The target, a DUF1127 domain-containing protein from Rhodobacterales: MAYTSDLRLAQPRAAETGLVGKLQAIKADLSQRYARYRVFRDTVNDLAILPNSVLADMGLNRSQIRSVAYEYAYGTKK

The starting antibody Fv: VH: QLQLQESGPGLVKPSETLTLTCTVSGGSIMRANYLWVWIRQPPGKGLEWIGHILVIEYTRYNPSLKSRVTVSVDTSKNQFSLKLNSVAATDTALYYCARALISDERNGMDIWGQGTLVTVSS VL: QSALTQPASVSGSPGQSITISCTGTSSDIRLLEYLSWYQQHPGKAPELMIYKVSNRPSGVSDRFSGSKSGNTASLTISGLQAEDEADYYCSSDAGGLNIVFGGGTKLTVL

Co-folded model of the target and the binder:
Amino acid sequence: MAYTSDLRLAQPRAAETGLVGKLQAIKADLSQRYARYRVFRDTVNDLAILPNSVLADMGLNRSQIRSVAYEYAYGTKK
Amino acid sequence: QLQLQESGPGLVKPSETLTLTCTVSGGSIMRANYLWVWIRQPPGKGLEWIGHILVIEYTRYNPSLKSRVTVSVDTSKNQFSLKLNSVAATDTALYYCARALISDERNGMDIWGQGTLVTVSS
Amino acid sequence: QSALTQPASVSGSPGQSITISCTGTSSDIRLLEYLSWYQQHPGKAPELMIYKVSNRPSGVSDRFSGSKSGNTASLTISGLQAEDEADYYCSSDAGGLNIVFGGGTKLTVL
């Protein structure tokens, strides 16, 4: 009578790798949201320092700066 | 530090479209208070402004070239590009990309690429 | 013809001061408001020397100065050196952010 009995060391369980994967996805999502906010904030600041004559040539006034910056940072791109 | 590098074909046949790309490194093209500029220089001749773009897609072109020129930006690649349609021998030149600040200080074109020669020949 | 006119060439000896002129061909006084000067050595890209008539970027020698009077802007180079031998271009906004260049001036150092 010969049996082969083998106890294997367990690989990390799927729940642990799944939890790590979920935490990494949340971190990536928050990082992307912050990146879009930085684009918005920086674009508002960049447009605010343009001369009135340049804004007028673009068909803009100062009241439109925030909406243009928002569309640039959060709007549909390619 | 921020650097500009032109890329594209060195040889283009007459009547075809010239496409050049400027790659921005060491900084972001996503600054809305800079002009991203194209300039050319025919061999042995002076500088000629072609056109420019702000990253929010406001464009201006040299009136003598306006019917043939398009400048565009690709923020995902940190690049801006030039298309010049229907080229002729007179479009043979050294092509530069450059950056200019457009605030009240207007710093001129403070950063230039090294230039790329484009020859239009059959 | 360009809206900005420069002499084709200027020469000077080491140690002298020289002036390169850039004259607007229109009576529009705004043509010179944002005038800049560029130095170009053979085989190299232009380099900004002066912006907004008289301002020097960081790293540009104080031997270079800019001014204007009436419809003429001037680049003055004092203490002329052999390395100053180059082509010099003026540039400005011809209105609505339309950039124009002068024809260029070849500076020879004798």

The site was a mostly helical surface, with the target's acidic D46 and D57 set among V39, L47, I49, L50, V54, M58 and Y72. The antibody's heavy-chain loops made most of the starting contacts, while light-chain L97 rested on target V54. Residues are numbered sequentially along each chain. All structures here were computed, so every effect on binding is a prediction rather than a measurement.

Round 1 tried heavy-chain R31→D, replacing an arginine that formed a salt bridge with target D46. The variant was predicted to bind far worse than the start and was dropped. It could not be placed reliably on the target, but the likely problem was that an attraction between opposite charges had become a repulsion between acids.

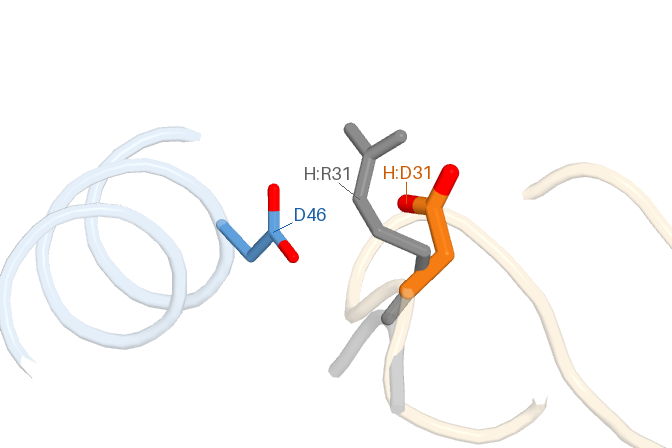
Heavy-chain R31→D laid onto the earlier pose beside target D46, with the old side chain gray, the new one orange and the target blue. These views use one predicted model apiece and draw its polar contacts as dashes; the text follows the consensus of the predictions, so the two can differ.

Round 2 made heavy-chain N33→R, where the asparagine lay against target D46 and I49. This was predicted to bind better and became the best design so far. Arginine kept those contacts and added a salt bridge to D46, probably suiting the spot because its long stem can lie along a hydrophobic residue while its tip pairs with an acid.

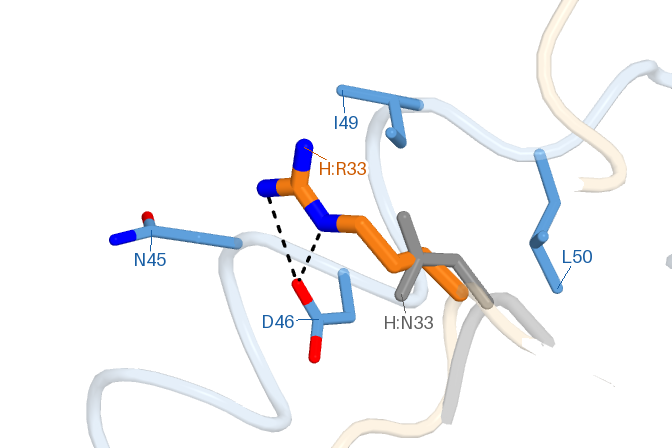
Heavy-chain N33→R with target N45, D46, I49 and L50.

Round 3 tested heavy-chain R31→K. The arginine now touched target D42 as well as bridging to D46. Predicted binding was far worse, so R31 stayed. Lysine only grazed D46, which suggests that positive charge was not enough without the reach and hydrogen-bonding geometry of arginine's guanidinium group.

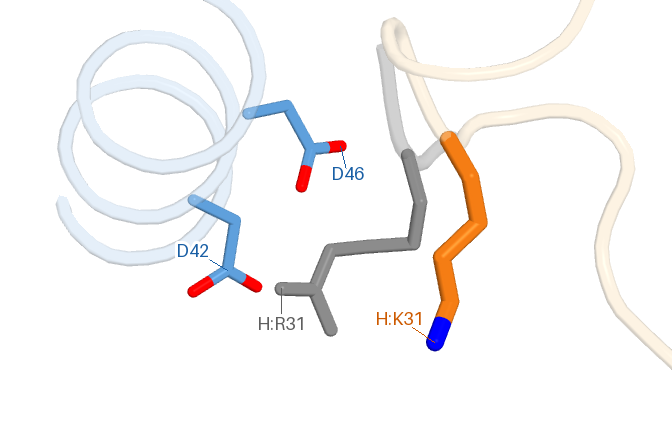
Heavy-chain R31→K with target D42 and D46.

In round 4, heavy-chain A32→G changed a residue whose backbone hydrogen-bonded to target D46. The variant was predicted to bind worse and was set aside. That bond survived, though contacts shifted elsewhere. Removing the methyl group may have loosened the loop or left a small space unfilled.

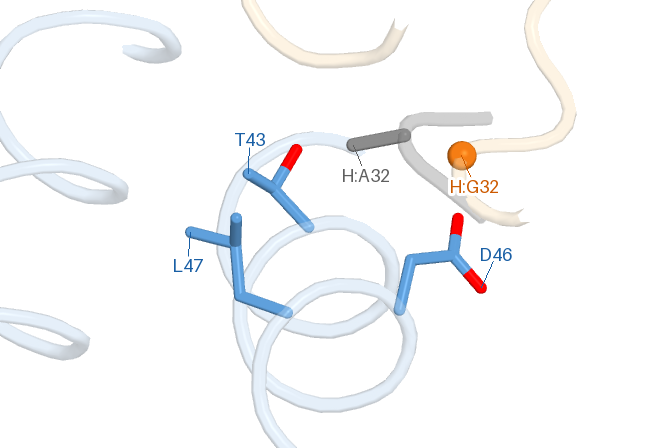
Heavy-chain A32→G with target T43, D46 and L47.

Round 5 brought heavy-chain R33→I, replacing the arginine that touched target I49 and paired with D46. It was predicted to bind worse, and R33 was retained. Isoleucine nestled against target D46, I49 and L50, but the added hydrophobic contact apparently could not repay the lost salt bridge.

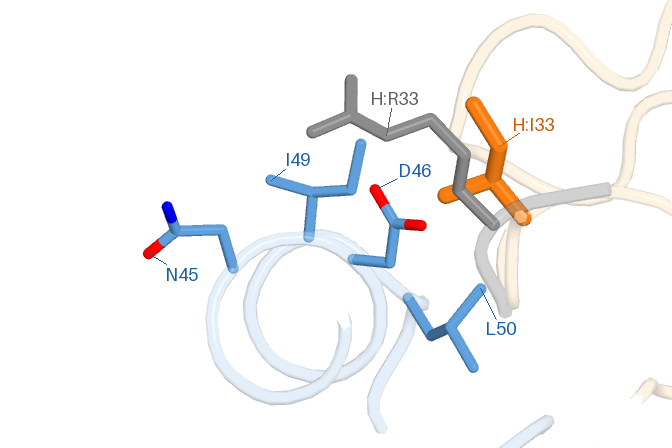
Heavy-chain R33→I with target N45, D46, I49 and L50.

Round 6 tried heavy-chain I102→F, at a residue resting on target L50. Predicted to bind better, this became the best design so far. The contacts did not explain the gain, since the ring only brushed target L50, P51 and V54. The surroundings of target D57 also changed: heavy-chain R60 lost its salt bridge, light-chain G96 gained a backbone hydrogen bond, and light-chain D93 brought its own negative charge close.

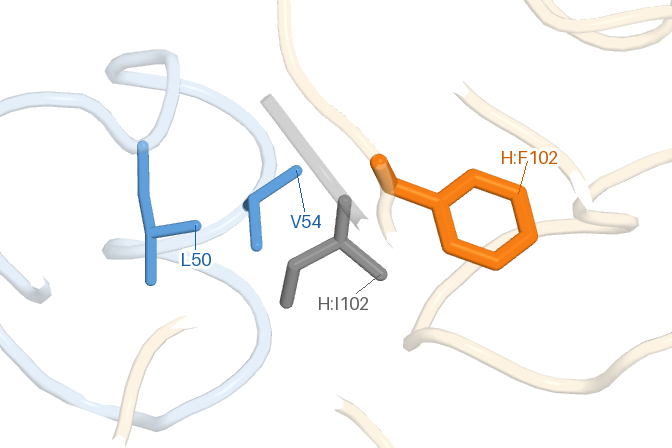
Heavy-chain I102→F with target L50 and V54.

Round 7 made heavy-chain S103→F, where serine lightly touched target I49 and P51. The design was predicted to bind far worse, so serine stayed. Phenylalanine pressed against I49, while heavy-chain Y58 lost its hydrogen bond to the backbone of target D57. The bulky ring may have nudged the antibody out of position.

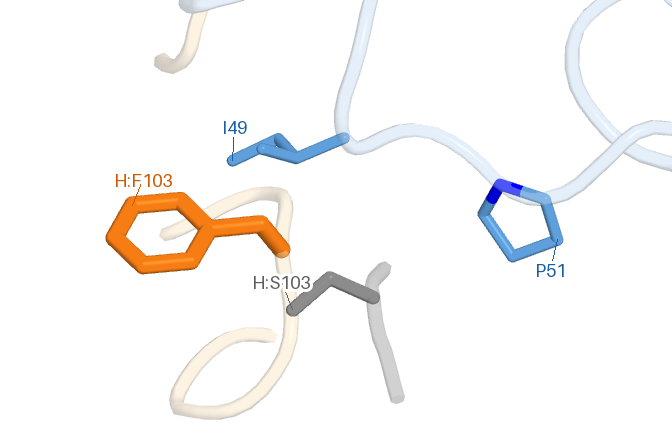
Heavy-chain S103→F with target I49 and P51.

Round 8 combined heavy-chain M30→N/V55→A. Both old residues lay against target Y72, and the methionine also reached V39. The pair was predicted to bind about the same and was not kept. N30 touched and hydrogen-bonded to Y72, and A55 bonded to it through the backbone. New polar contacts may have offset lost packing, though the individual effects could not be separated.

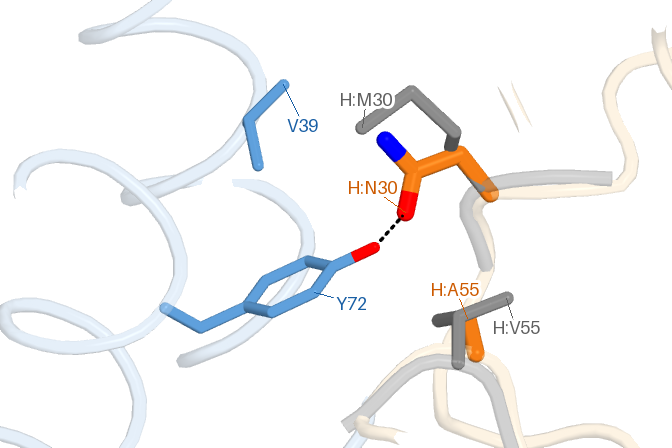
Heavy-chain M30→N/V55→A with target V39 and Y72.

Round 9 tested heavy-chain R31→I, at the arginine that leaned on target D46 and paired with its charge. Predicted binding was worse, and the substitution was discarded. Isoleucine made only glancing contact with D46. Like aspartate and lysine, it seemed unable to stand in for arginine's salt bridge.

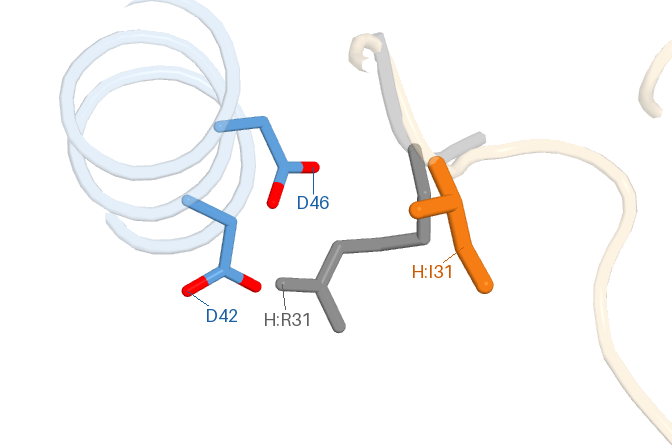
Heavy-chain R31→I with target D42 and D46.

Round 10 joined heavy-chain M30→N/light-chain D93→L. The methionine contacted target V39 and Y72, while the aspartate sat near target D57. This variant was predicted to bind better and became the best design so far, carrying both substitutions forward. N30 again hydrogen-bonded to Y72, L93 skimmed target V54, and light-chain Y34 picked up target P51 and S53. Relief of the repulsion with D57 is a plausible reason, but neither substitution was tested alone.

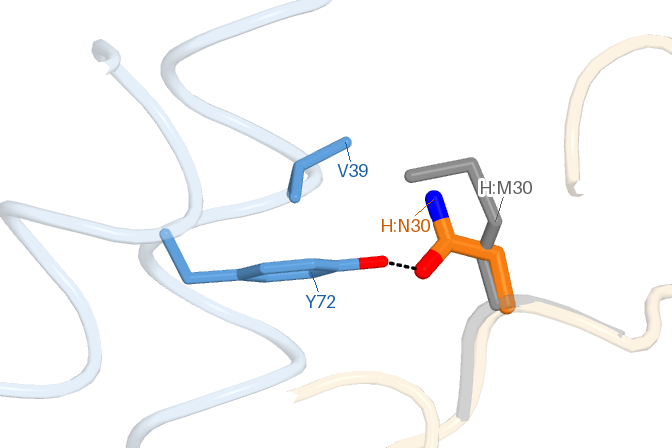
Heavy-chain M30→N with target V39 and Y72.

Round 11 tried heavy-chain A32→R/light-chain Y34→Q. The alanine was tucked against target T43 and L47, its backbone bonded to D46, while the tyrosine touched target P51 and hydrogen-bonded to S53. The pair was predicted to bind far worse and was dropped. R32 gained salt bridges to target D42 and D46 and a hydrogen bond to T43 but lost L47, and Q34 had no lasting contact. Crowding at position 32, loss of the tyrosine, or both may have outweighed the new bonds.

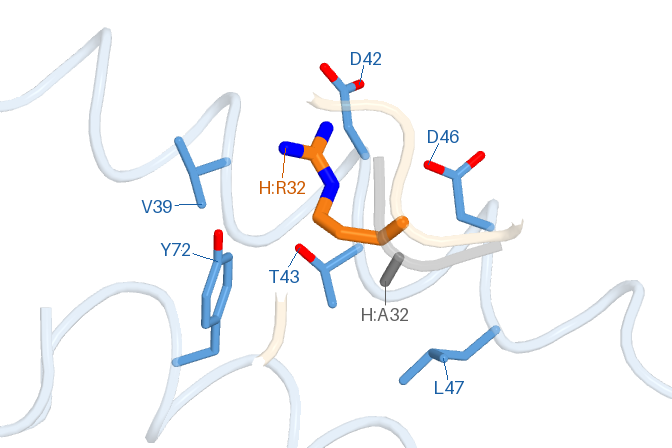
Heavy-chain A32→R with target V39, D42, T43, D46, L47 and Y72.

In round 12, heavy-chain R106→E reversed the charge of a residue with no consistent hold on the target. Predicted binding was essentially unchanged, and R106 stayed. Glutamate found no partner either, so this position probably lay outside the working interface.

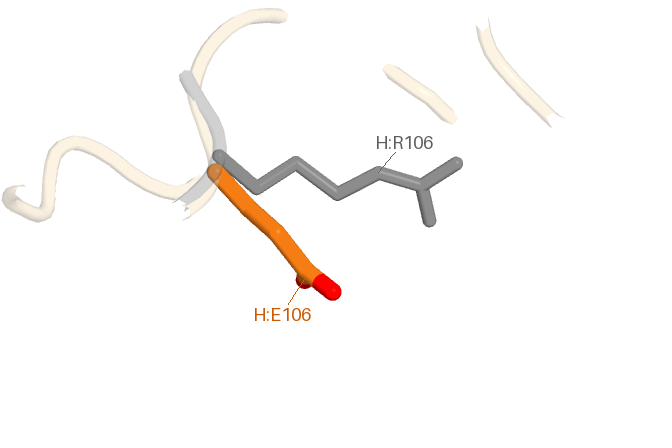
Heavy-chain R106→E, with no target residue near enough to show.

Round 13 made light-chain A94→R, where alanine had only marginal contact with target D57. The variant was predicted to bind about equally well and was not adopted. Arginine engaged D57 just as faintly, suggesting that an opposite charge adds little unless it is positioned to pair.

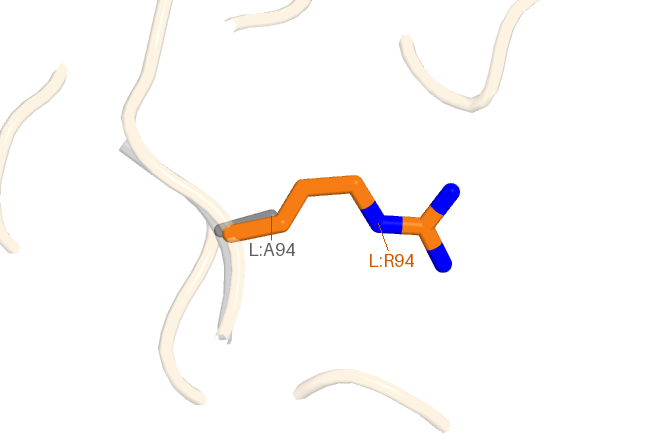
Light-chain A94→R, with no target residue close enough to appear.

Round 14 tested light-chain G96→R, at a glycine whose backbone hydrogen-bonded to target D57. Predicted binding held about level, and glycine remained. Arginine made the same bond without adding a salt bridge, so the side chain seemed to matter little.

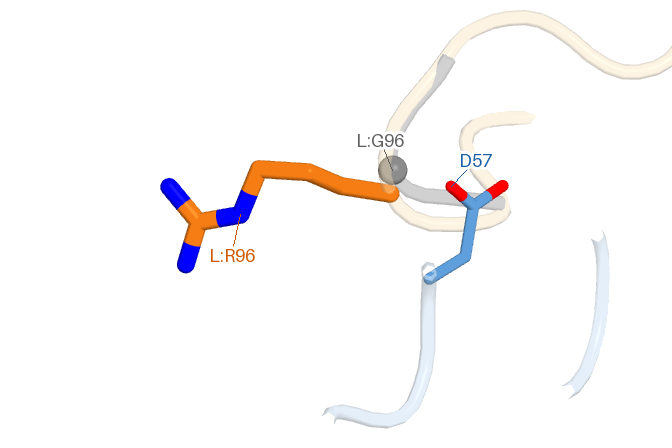
Light-chain G96→R with target D57.

Round 15 tried heavy-chain N30→R, replacing the asparagine that touched and hydrogen-bonded to target Y72. It was predicted to bind much the same, leaving N30 in place. Arginine gave up the hydrogen bond and lay along target V39 and Y72, as methionine had. The two ways of meeting this patch appeared roughly equivalent.

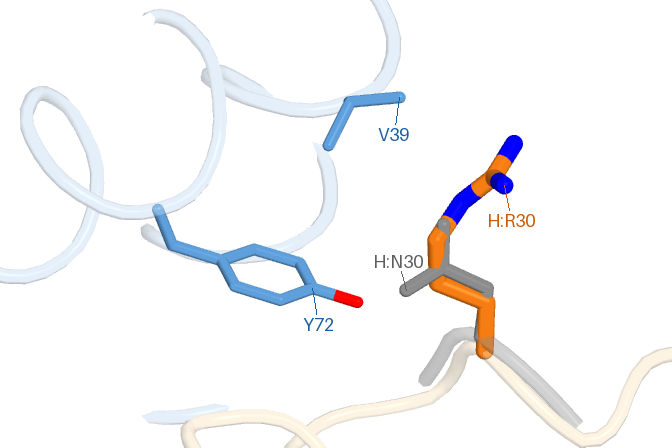
Heavy-chain N30→R with target V39 and Y72.

Round 16 combined heavy-chain S103→N/light-chain G95→R. The serine grazed target I49 and P51, and the glycine grazed target D57. Predicted binding hardly moved, and neither substitution was kept. N103 settled more closely against I49 and P51, while R95 stayed at the fringe of D57. Position 103 may accommodate a modest side chain more easily than a large ring.

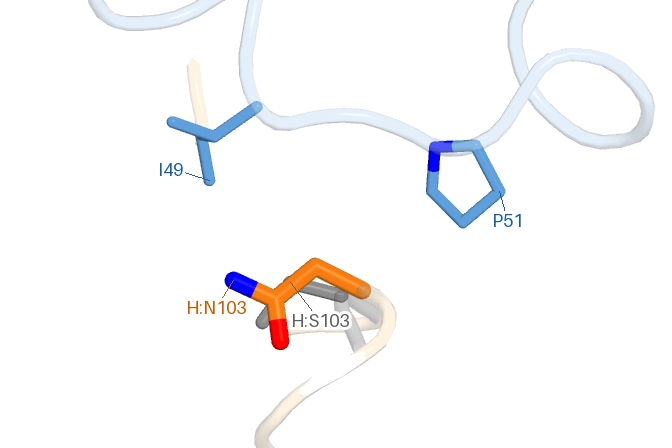
Heavy-chain S103→N with target I49 and P51.

The best design overall came from round 10 and carried heavy-chain M30→N/N33→R/I102→F with light-chain D93→L. It was predicted to bind far better than the start, and its interface was modelled with confidence.

Its sequence: VH: QLQLQESGPGLVKPSETLTLTCTVSGGSINRARYLWVWIRQPPGKGLEWIGHILVIEYTRYNPSLKSRVTVSVDTSKNQFSLKLNSVAATDTALYYCARALFSDERNGMDIWGQGTLVTVSS VL: QSALTQPASVSGSPGQSITISCTGTSSDIRLLEYLSWYQQHPGKAPELMIYKVSNRPSGVSDRFSGSKSGNTASLTISGLQAEDEADYYCSSLAGGLNIVFGGGTKLTVL

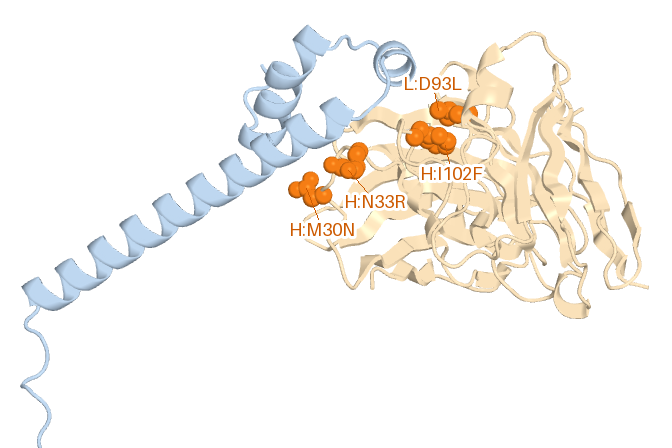
The whole final complex, with the target pale blue, the antibody pale orange and the side chains that differ from the start as orange spheres.

For this target, the predictions favor arginines at heavy-chain 31 and 33, both paired with target D46, and between them an alanine whose backbone bonds to the same acid. Around that core, the best model has hydrophobic heavy-chain L54, V55 and I56 covering target M58 and Y72, and light-chain L97 against target V54 and M58. Light-chain Y34 meets target P51 and S53, while target D57 takes a salt bridge from light-chain R30 and hydrogen bonds from light-chain G96 and heavy-chain Y58. Phenylalanine is preferred to isoleucine at heavy-chain 102, and heavy-chain 30 accepts either asparagine or arginine against target Y72.

The predictions argue against replacing heavy-chain R31, even with lysine, and against glycine at heavy-chain 32 or a bulky ring at heavy-chain 103. More tentatively, because the evidence came from paired substitutions, they favor a neutral residue over an acid at light-chain 93, avoiding a large side chain at heavy-chain 32, and keeping light-chain Y34. Extra arginines at light-chain 94 to 96 brought no predicted benefit, even with target D57 nearby.